Client: The target is a response regulator from Nitrososphaerota: MHIRWIGCLVLSGRLGSRLSNNDRIVSVVDDDIGTATLFHEALRQNIDGVLVFSFTDPVMAFEHFVENKENYALVIADLRMPGLNGLELLKKVKTSNPNVRTILMSAYNFEEDILFLKYMEEGIIDSTIEKPVTMNRLYQRVREELDVH

The starting binder is this nanobody: QVQLVESGGGLVQAGGSLRLSCAASRRISIFFAAAWFRQAPGKEREFVAKIQINTGDTTYGDSVKGRFTISRDKGKNTVYLQMDSLKPEDTAVYYCAASLMRGATASEETYDYWGQGTQVTVSS

Folding the sequences together gives this model.
């Protein structure tokens, strides 16, 4: 419950009435506050032309996505989270807006996960990142996904 | 960790054929795409061919189109490059690459894993 309120840290004073039609949103969803904070600051400082929102609560992440659907460009979700896992979250996101890019992150070896393989084939997952990941690799992947036409 | 190991390189006369193999240490179904690149001495690495692992869809560089065929065997966790009608300008180190990104292109930056390369030498 308190994690949901902490997840609103992405409201680092930039959310609210300043979203324009040209704003591009990238979200990071990871229930580990340390990881979410690290990725938030890293992406905000290193990826041009985006607003970064980070969540430790995947339900809040989806609610924010729904409210801002037209501005969303990319959702980055960790696989293992309580309540709504990364596969479920990315399925909901992609079903609602097929144009939003989706990245699944995991320290877990998912080559035998039947649902993961299904979602790869169905286009629910646009790419994966295996943890641990260097910050340079994270920036590179985010830039590449944002440039997909 | 993923390791890619190329094999099948060697010396061949112009007009000949070679088949390169790229063995992966993990199931290749975890990749969206696999590709071959090559680098001739003193030149930048260039795109040769790409295959989408799930669909089998292929893309080729202009200089090899019609002569080279990329394929894969999910059961053997292997990607292949059949090279026919070889020319001296095909002489290069050939690299296998694999991507965790559906949108992988001819750009090297879209590939996550790389092999060490195998030498192909085509004599005139």
């Amino acid at each position: 419950m308190h994690i949901r309120w902490i997840g609103c840290l992405v409201l680092s004073g930039r959310l609210g009435s300043r979203l324009s039609n040209n704003d591009r949103i990238v979200s990071v969803v990871d229930d580990d506050i340390g990881t979410a904070t690290l990725f938030h600051e890293a992406l905000r400082q290193n990826i041009d032309g985006v607003l970064v929102f980070s969540f430790t609560d995947p339900v809040m992440a989806f609610e924010h996505f729904v409210e801002n659907k037209e501005n969303y460009a990319l959702v980055i979700a960790d696989l293992r989270m309580p309540g709504l896992n990364g596969l479920e979250l990315l399925k909901k996101v992609k079903t609602s807006n097929p144009n939003v890019r989706t990245i699944l992150m995991s320290a877990y070896n998912f080559e035998e996960d039947i649902l993961f393989l299904k979602y790869m084939e169905e286009g629910i997952i646009d790419s994966t990142i295996e943890k641990p990941v260097t910050m340079n690799r994270l920036y590179q992947r985010v830039r590449e996904e944002l440039d997909v036409h | 960790q993923v390791q890619l190991v190329e094999s099948g390189g060697g010396l061949v006369q112009a007009g000949g054929s070679l088949r390169l193999s790229c063995a992966a240490s993990r199931r290749i179904s975890i990749f969206f795409a696999a590709a071959w690149f090559r680098q001739a001495p003193g030149k930048e690495r260039e795109f040769v061919a790409k295959i989408q692992i799930n669909t089998g869809d292929t893309t080729y560089g202009d200089s090899v189109k019609g002569r080279f065929t990329i394929s894969r065997d999910k059961g053997k966790n292997t990607v292949y490059l059949q090279m026919d009608s070889l020319k001296p300008e095909d002489t290069a180190v050939y690299y296998c690459a694999a991507s965790l990104m559906r949108g992988a292109t001819a750009s090297e930056e879209t590939y996550d894993y790389w092999g060490q390369g195998t030498q192909v030498t085509v004599s005139s």

Consultant: Every structure and binding outcome here comes from computation rather than experiment.

Client: Numbering each chain sequentially, what does changing the binder's arginine 26 to serine do to binding?

Consultant: Predicted binding is about unchanged, so the starting design remains the template. In CDR1, serine gives up a salt bridge to the target's Glu111 and a hydrogen bond to its Asn109, suggesting that these are dispensable here.

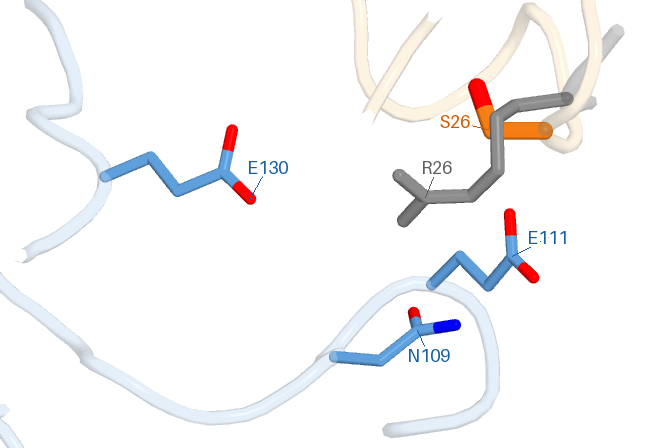
Arginine 26 to serine near the target's Asn109 and Glu111, with the old side chain gray, the new one orange and target residues blue. Each close-up shows one of several predicted models, with close polar atoms joined by dashes; the text counts only contacts that most of the models share.

Client: Would a design with phenylalanine 31 to tryptophan and aspartate 112 to leucine beat the template?

Consultant: Probably not; it is predicted to fall far short, with no reliable placement on the target. Phe31 only grazes the target's Met120, whereas Asp112 in CDR3 forms salt bridges with its Arg137 and Arg141. Leucine cannot do that, though tryptophan's bulk may also hurt.

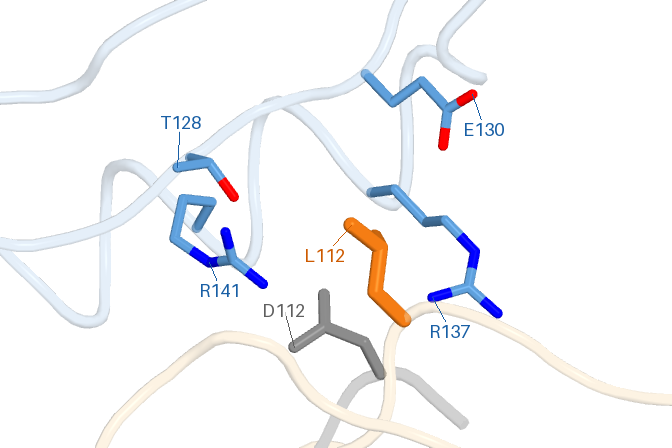
Aspartate 112 to leucine, with the target's Arg137 and Arg141.

Client: How does predicted affinity change with leucine 100 to arginine and glutamate 109 to serine?

Consultant: It rises, and this design becomes the template. Arg100 keeps the backbone hydrogen bond to the target's Thr128 and adds a salt bridge to its Glu130. Ser109 replaces a like-charge approach to the target's Glu144 with a hydrogen bond. Both suit these acidic partners, apparently outweighing the hydrogen bonds lost by the binder's Arg26 and Tyr113.

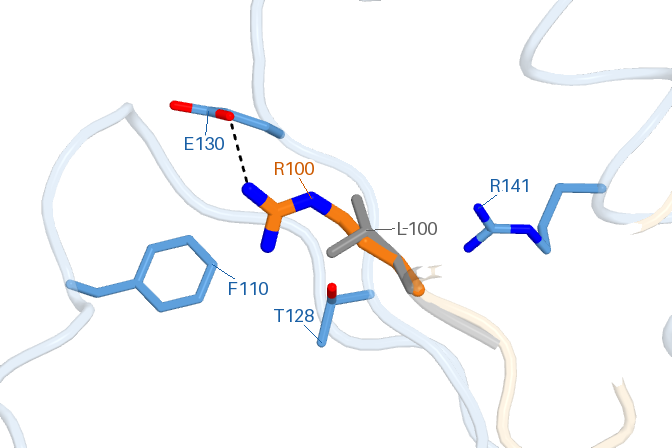
Leucine 100 to arginine, with the target's Thr128 and Glu130.

Client: What follows from glycine 103 to methionine with aspartate 112 to asparagine?

Consultant: Predicted binding becomes far weaker, and no dependable complex emerges. Asparagine lacks the charge that pairs with the target's Arg137 and Arg141. Methionine could also crowd the spot where glycine skims the target's Arg101.

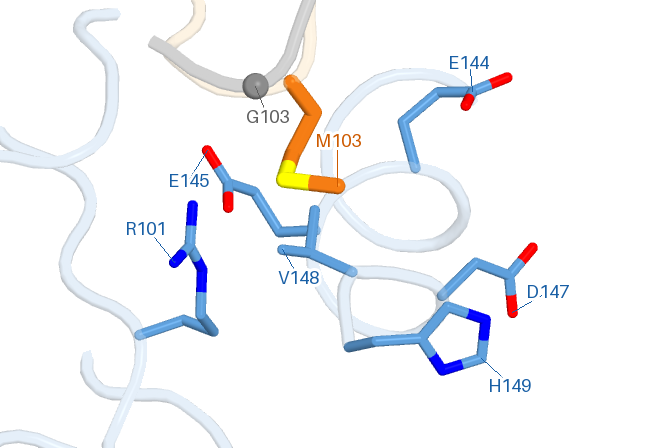
Glycine 103 to methionine, overlaid on the template's pose near the target's Arg101 and Val148.

Client: Would arginine 100 to asparagine with aspartate 112 to glutamate outdo the template?

Consultant: Probably not; it is expected to be much weaker. Glu112 keeps both salt bridges, but Asn100 loses the one to the target's Glu130, and the binder's Asn54 leaves the target's Glu121. The missing positive charge is a plausible cause, although glutamate's extra length may contribute.

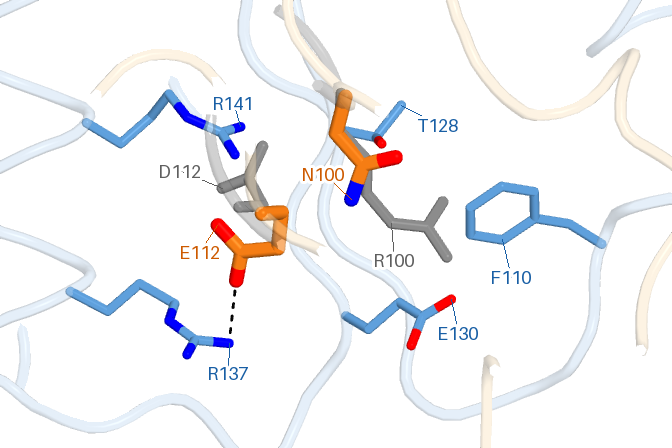
Arginine 100 to asparagine and aspartate 112 to glutamate, with the target's Glu130, Arg137 and Arg141.

Client: Describe the effect of arginine 27 to histidine and serine 109 to glycine.

Consultant: Predicted affinity falls. Arg27 makes a backbone hydrogen bond to the target's Glu111, while histidine has no lasting contact. Gly109 keeps the backbone bond to the target's Gln140 but has no hydroxyl for its Glu144. Either loss could matter.

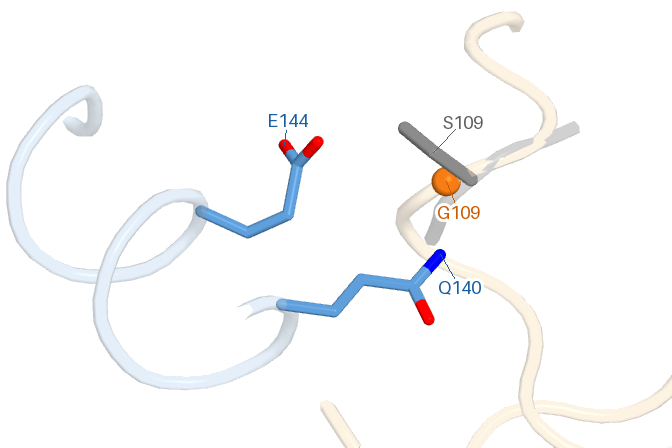
Serine 109 to glycine, with the target's Gln140 and Glu144.

Client: What consequence do serine 29 to arginine and phenylalanine 31 to lysine have?

Consultant: Modelled binding becomes far weaker, with no trustworthy docking arrangement. Both original CDR1 residues brush the target's Met120, and Ser29 also its Leu117. Long, charged side chains may be ill suited to that hydrophobic patch.

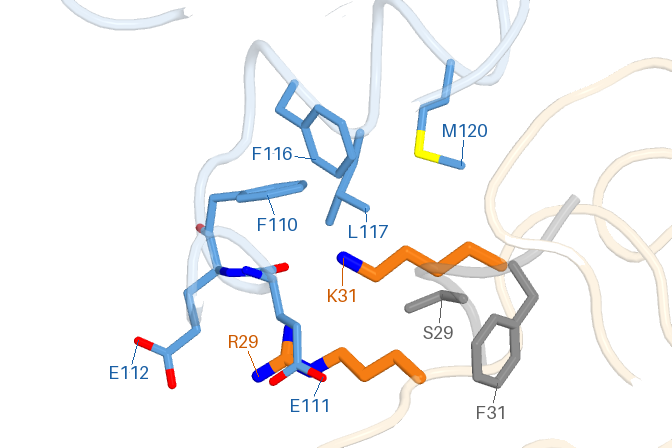
Serine 29 to arginine and phenylalanine 31 to lysine, overlaid on the template's pose near the target's Leu117 and Met120.

Client: If a design with threonine 110 to histidine were built, would it beat the template?

Consultant: Probably not; they are predicted to be about even, so the template stays. Histidine rests against the target's Glu144, which threonine scarcely reaches, but the closer contact brings no clear gain.

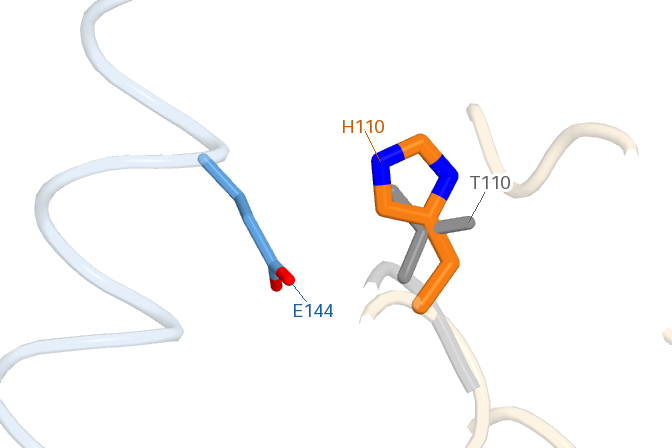
Threonine 110 to histidine, with the target's Glu144.

Client: Where does predicted affinity go with arginine 26 to valine and arginine 100 to histidine?

Consultant: It falls sharply. The salt bridges to the target's Glu111 and Glu130 both vanish, as do the binder's Asn54 contact and Ser109 backbone bond. His100 gains a hydrogen bond to the target's Thr128, but is shorter and mostly uncharged. Since position 26 tolerates serine in the starting design, position 100 is the likelier cause.

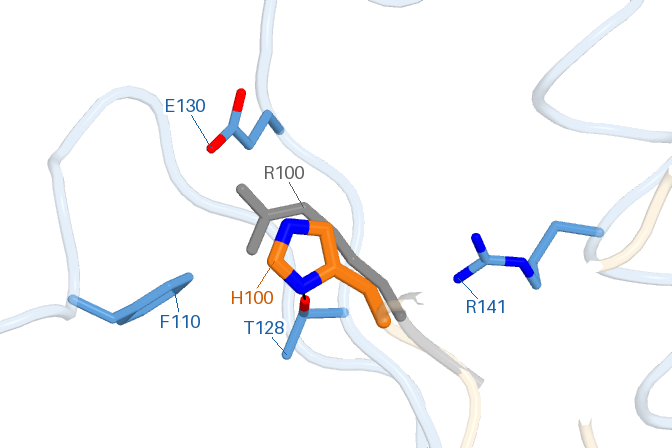
Arginine 100 to histidine, with the target's Thr128 and Glu130.

Client: What do methionine 101 to lysine and serine 109 to tyrosine do to binding?

Consultant: It is predicted to weaken. Lys101 gains a salt bridge to the target's Glu144 but loses methionine's contact with its Glu145. Tyr109 abandons both of serine's hydrogen bonds, and the binder's Asp112 loses the target's Arg137. The new charge pair apparently cannot make up for all this.

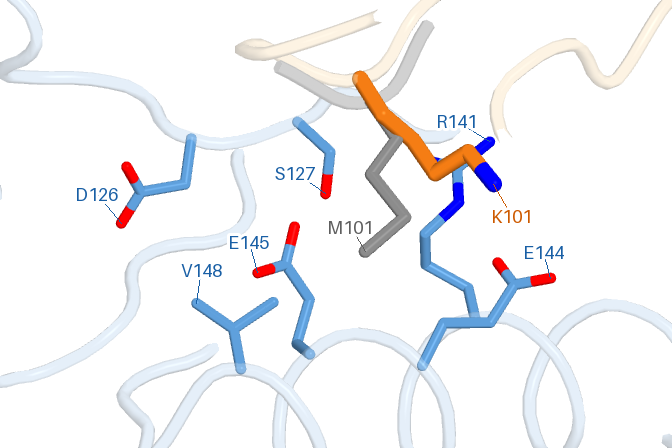
Methionine 101 to lysine, with the target's Arg141, Glu144 and Glu145.

Client: Would glycine 103 to serine bind better than the template?

Consultant: Most likely, yes, by the predictions, and it becomes the template. Serine hydrogen-bonds to the target's Arg101, which glycine hardly touches, and nestles against its Val148. A small hydroxyl-bearing side chain seems to suit this gap, and here the gain belongs to a single substitution.

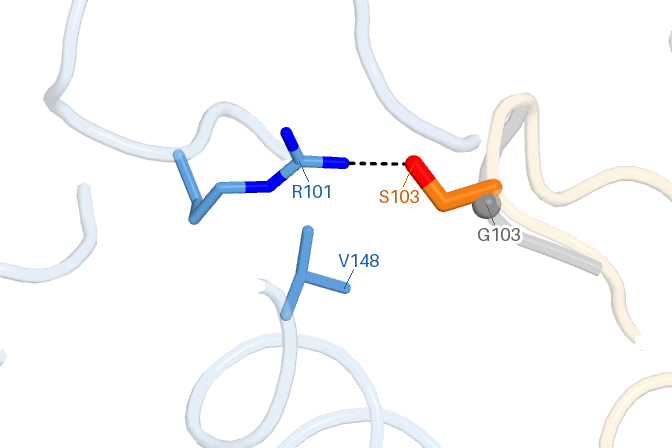
Glycine 103 to serine, with the target's Arg101 and Val148.

Client: Describe the change from serine 29 to leucine together with threonine 110 to histidine.

Consultant: Predicted affinity rises, making this the template. Leu29, like serine, only brushes the target's Leu117 and Met120. His110 stays against the target's Glu144 and adds a backbone hydrogen bond to its Arg141. The binder's Arg100 gains a bond to the target's Thr128, and its Met101 shifts from the target's Ser127 to Arg141. Histidine alone makes no clear difference on the earlier template, so the credit cannot be assigned.

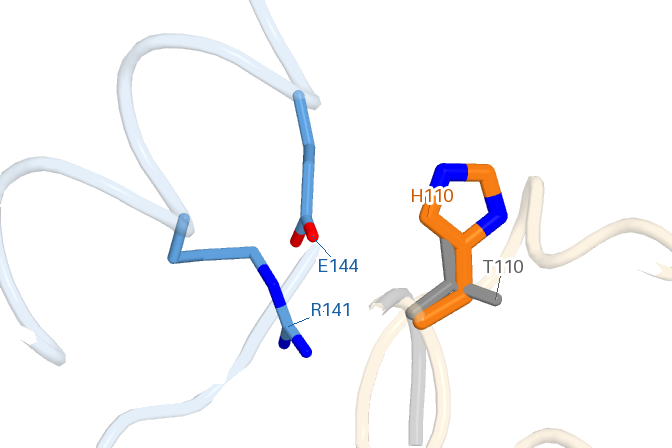
Threonine 110 to histidine, with the target's Arg141 and Glu144.

Client: What results from arginine 100 to phenylalanine and histidine 110 to asparagine?

Consultant: Computed binding becomes weaker. Phe100 still lies against the target's Thr128 and Glu130, but without the side-chain hydrogen bond or salt bridge. Asn110 trades the backbone bond to the target's Arg141 for a bond to its Glu144. Bulk alone seems a poor replacement for arginine, though both substitutions may count.

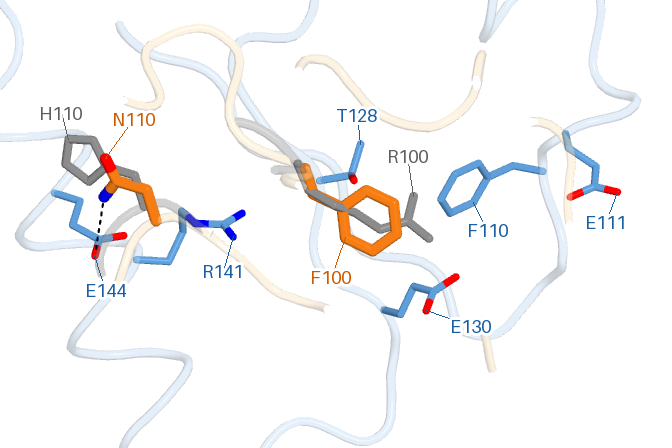
Arginine 100 to phenylalanine and histidine 110 to asparagine, with the target's Thr128, Glu130, Arg141 and Glu144.

Client: Would serine 103 to isoleucine improve on the template?

Consultant: Probably not; it is predicted to fall short. Isoleucine touches the target's Arg101 and Val148 but cannot make serine's hydrogen bond, and the binder's His110 loses its backbone bond. This suggests that the hydroxyl is worth more than added bulk.

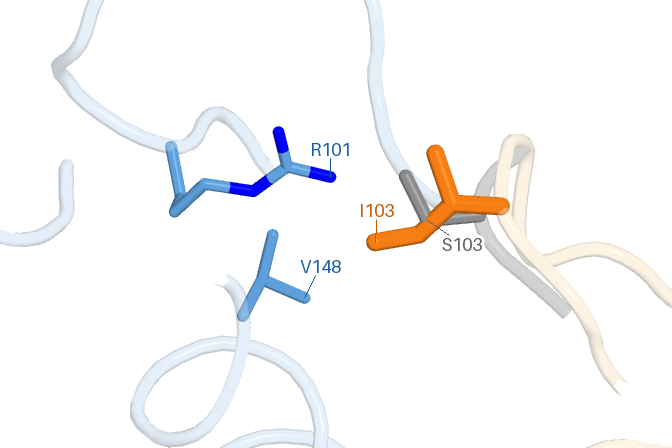
Serine 103 to isoleucine, with the target's Arg101 and Val148.

Client: How does predicted affinity respond to arginine 100 to histidine and serine 109 to isoleucine?

Consultant: It falls. His100 keeps its bonds to the target's Thr128 but loses Glu130. Ile109 leans on the target's Gln140 and Glu144 without hydrogen bonding, and the binder's Met101 and His110 lose contacts with the target's Arg141. Giving up polar partners for both glutamates probably contributes.

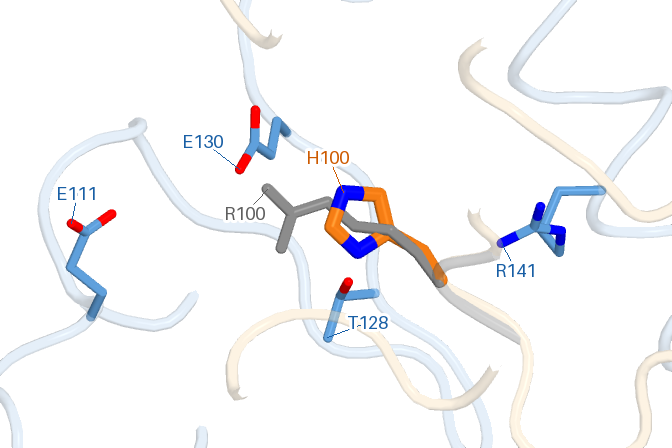
Arginine 100 to histidine, with the target's Thr128 and Glu130.

Client: Which design is best overall?

Consultant: The one carrying serine 29 to leucine, leucine 100 to arginine, glycine 103 to serine, glutamate 109 to serine and threonine 110 to histidine. It is predicted to bind far better than the start, with a confidently modelled interface: QVQLVESGGGLVQAGGSLRLSCAASRRILIFFAAAWFRQAPGKEREFVAKIQINTGDTTYGDSVKGRFTISRDKGKNTVYLQMDSLKPEDTAVYYCAASRMRSATASESHYDYWGQGTQVTVSS

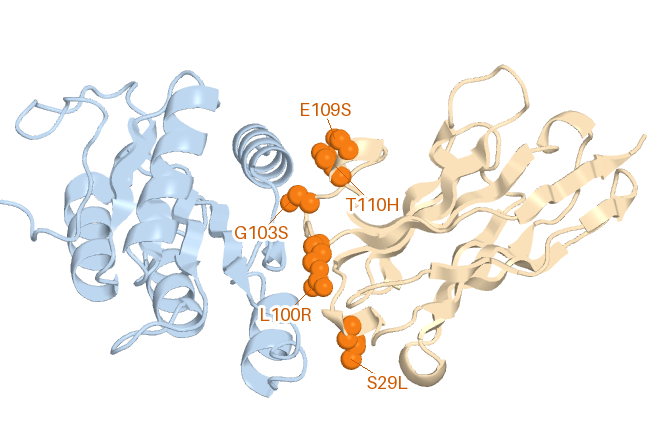
The final complex, with the target pale blue, the binder pale orange and side chains that differ from the start as orange spheres.

Client: What does this target want from a binder?

Consultant: The predictions favor a CDR3 that bonds backbone to backbone with the target's Asp126 and Thr128 and matches the surrounding charges. That means binder arginines at 100 and 102 for the target's Glu130 and Asp126, and aspartate at 112 for its Arg137 and Arg141. Serines at 103 and 109 offer small hydrogen-bonding groups to the target's Arg101 and Glu144. The binder's Met101 and His110 lie along the helix bearing that glutamate, while its Phe32 covers the target's Met120 and Ile125. Phe32 and Arg102 are never varied, so their importance is inferred from contacts.

The predictions disfavor a bulky hydrophobic residue at binder position 103. On evidence from paired substitutions, they also disfavor removing the charge at 100 or 112, placing acidic or bulky residues at 109, and introducing positive charges at 29 and 31 beside the target's hydrophobic patch.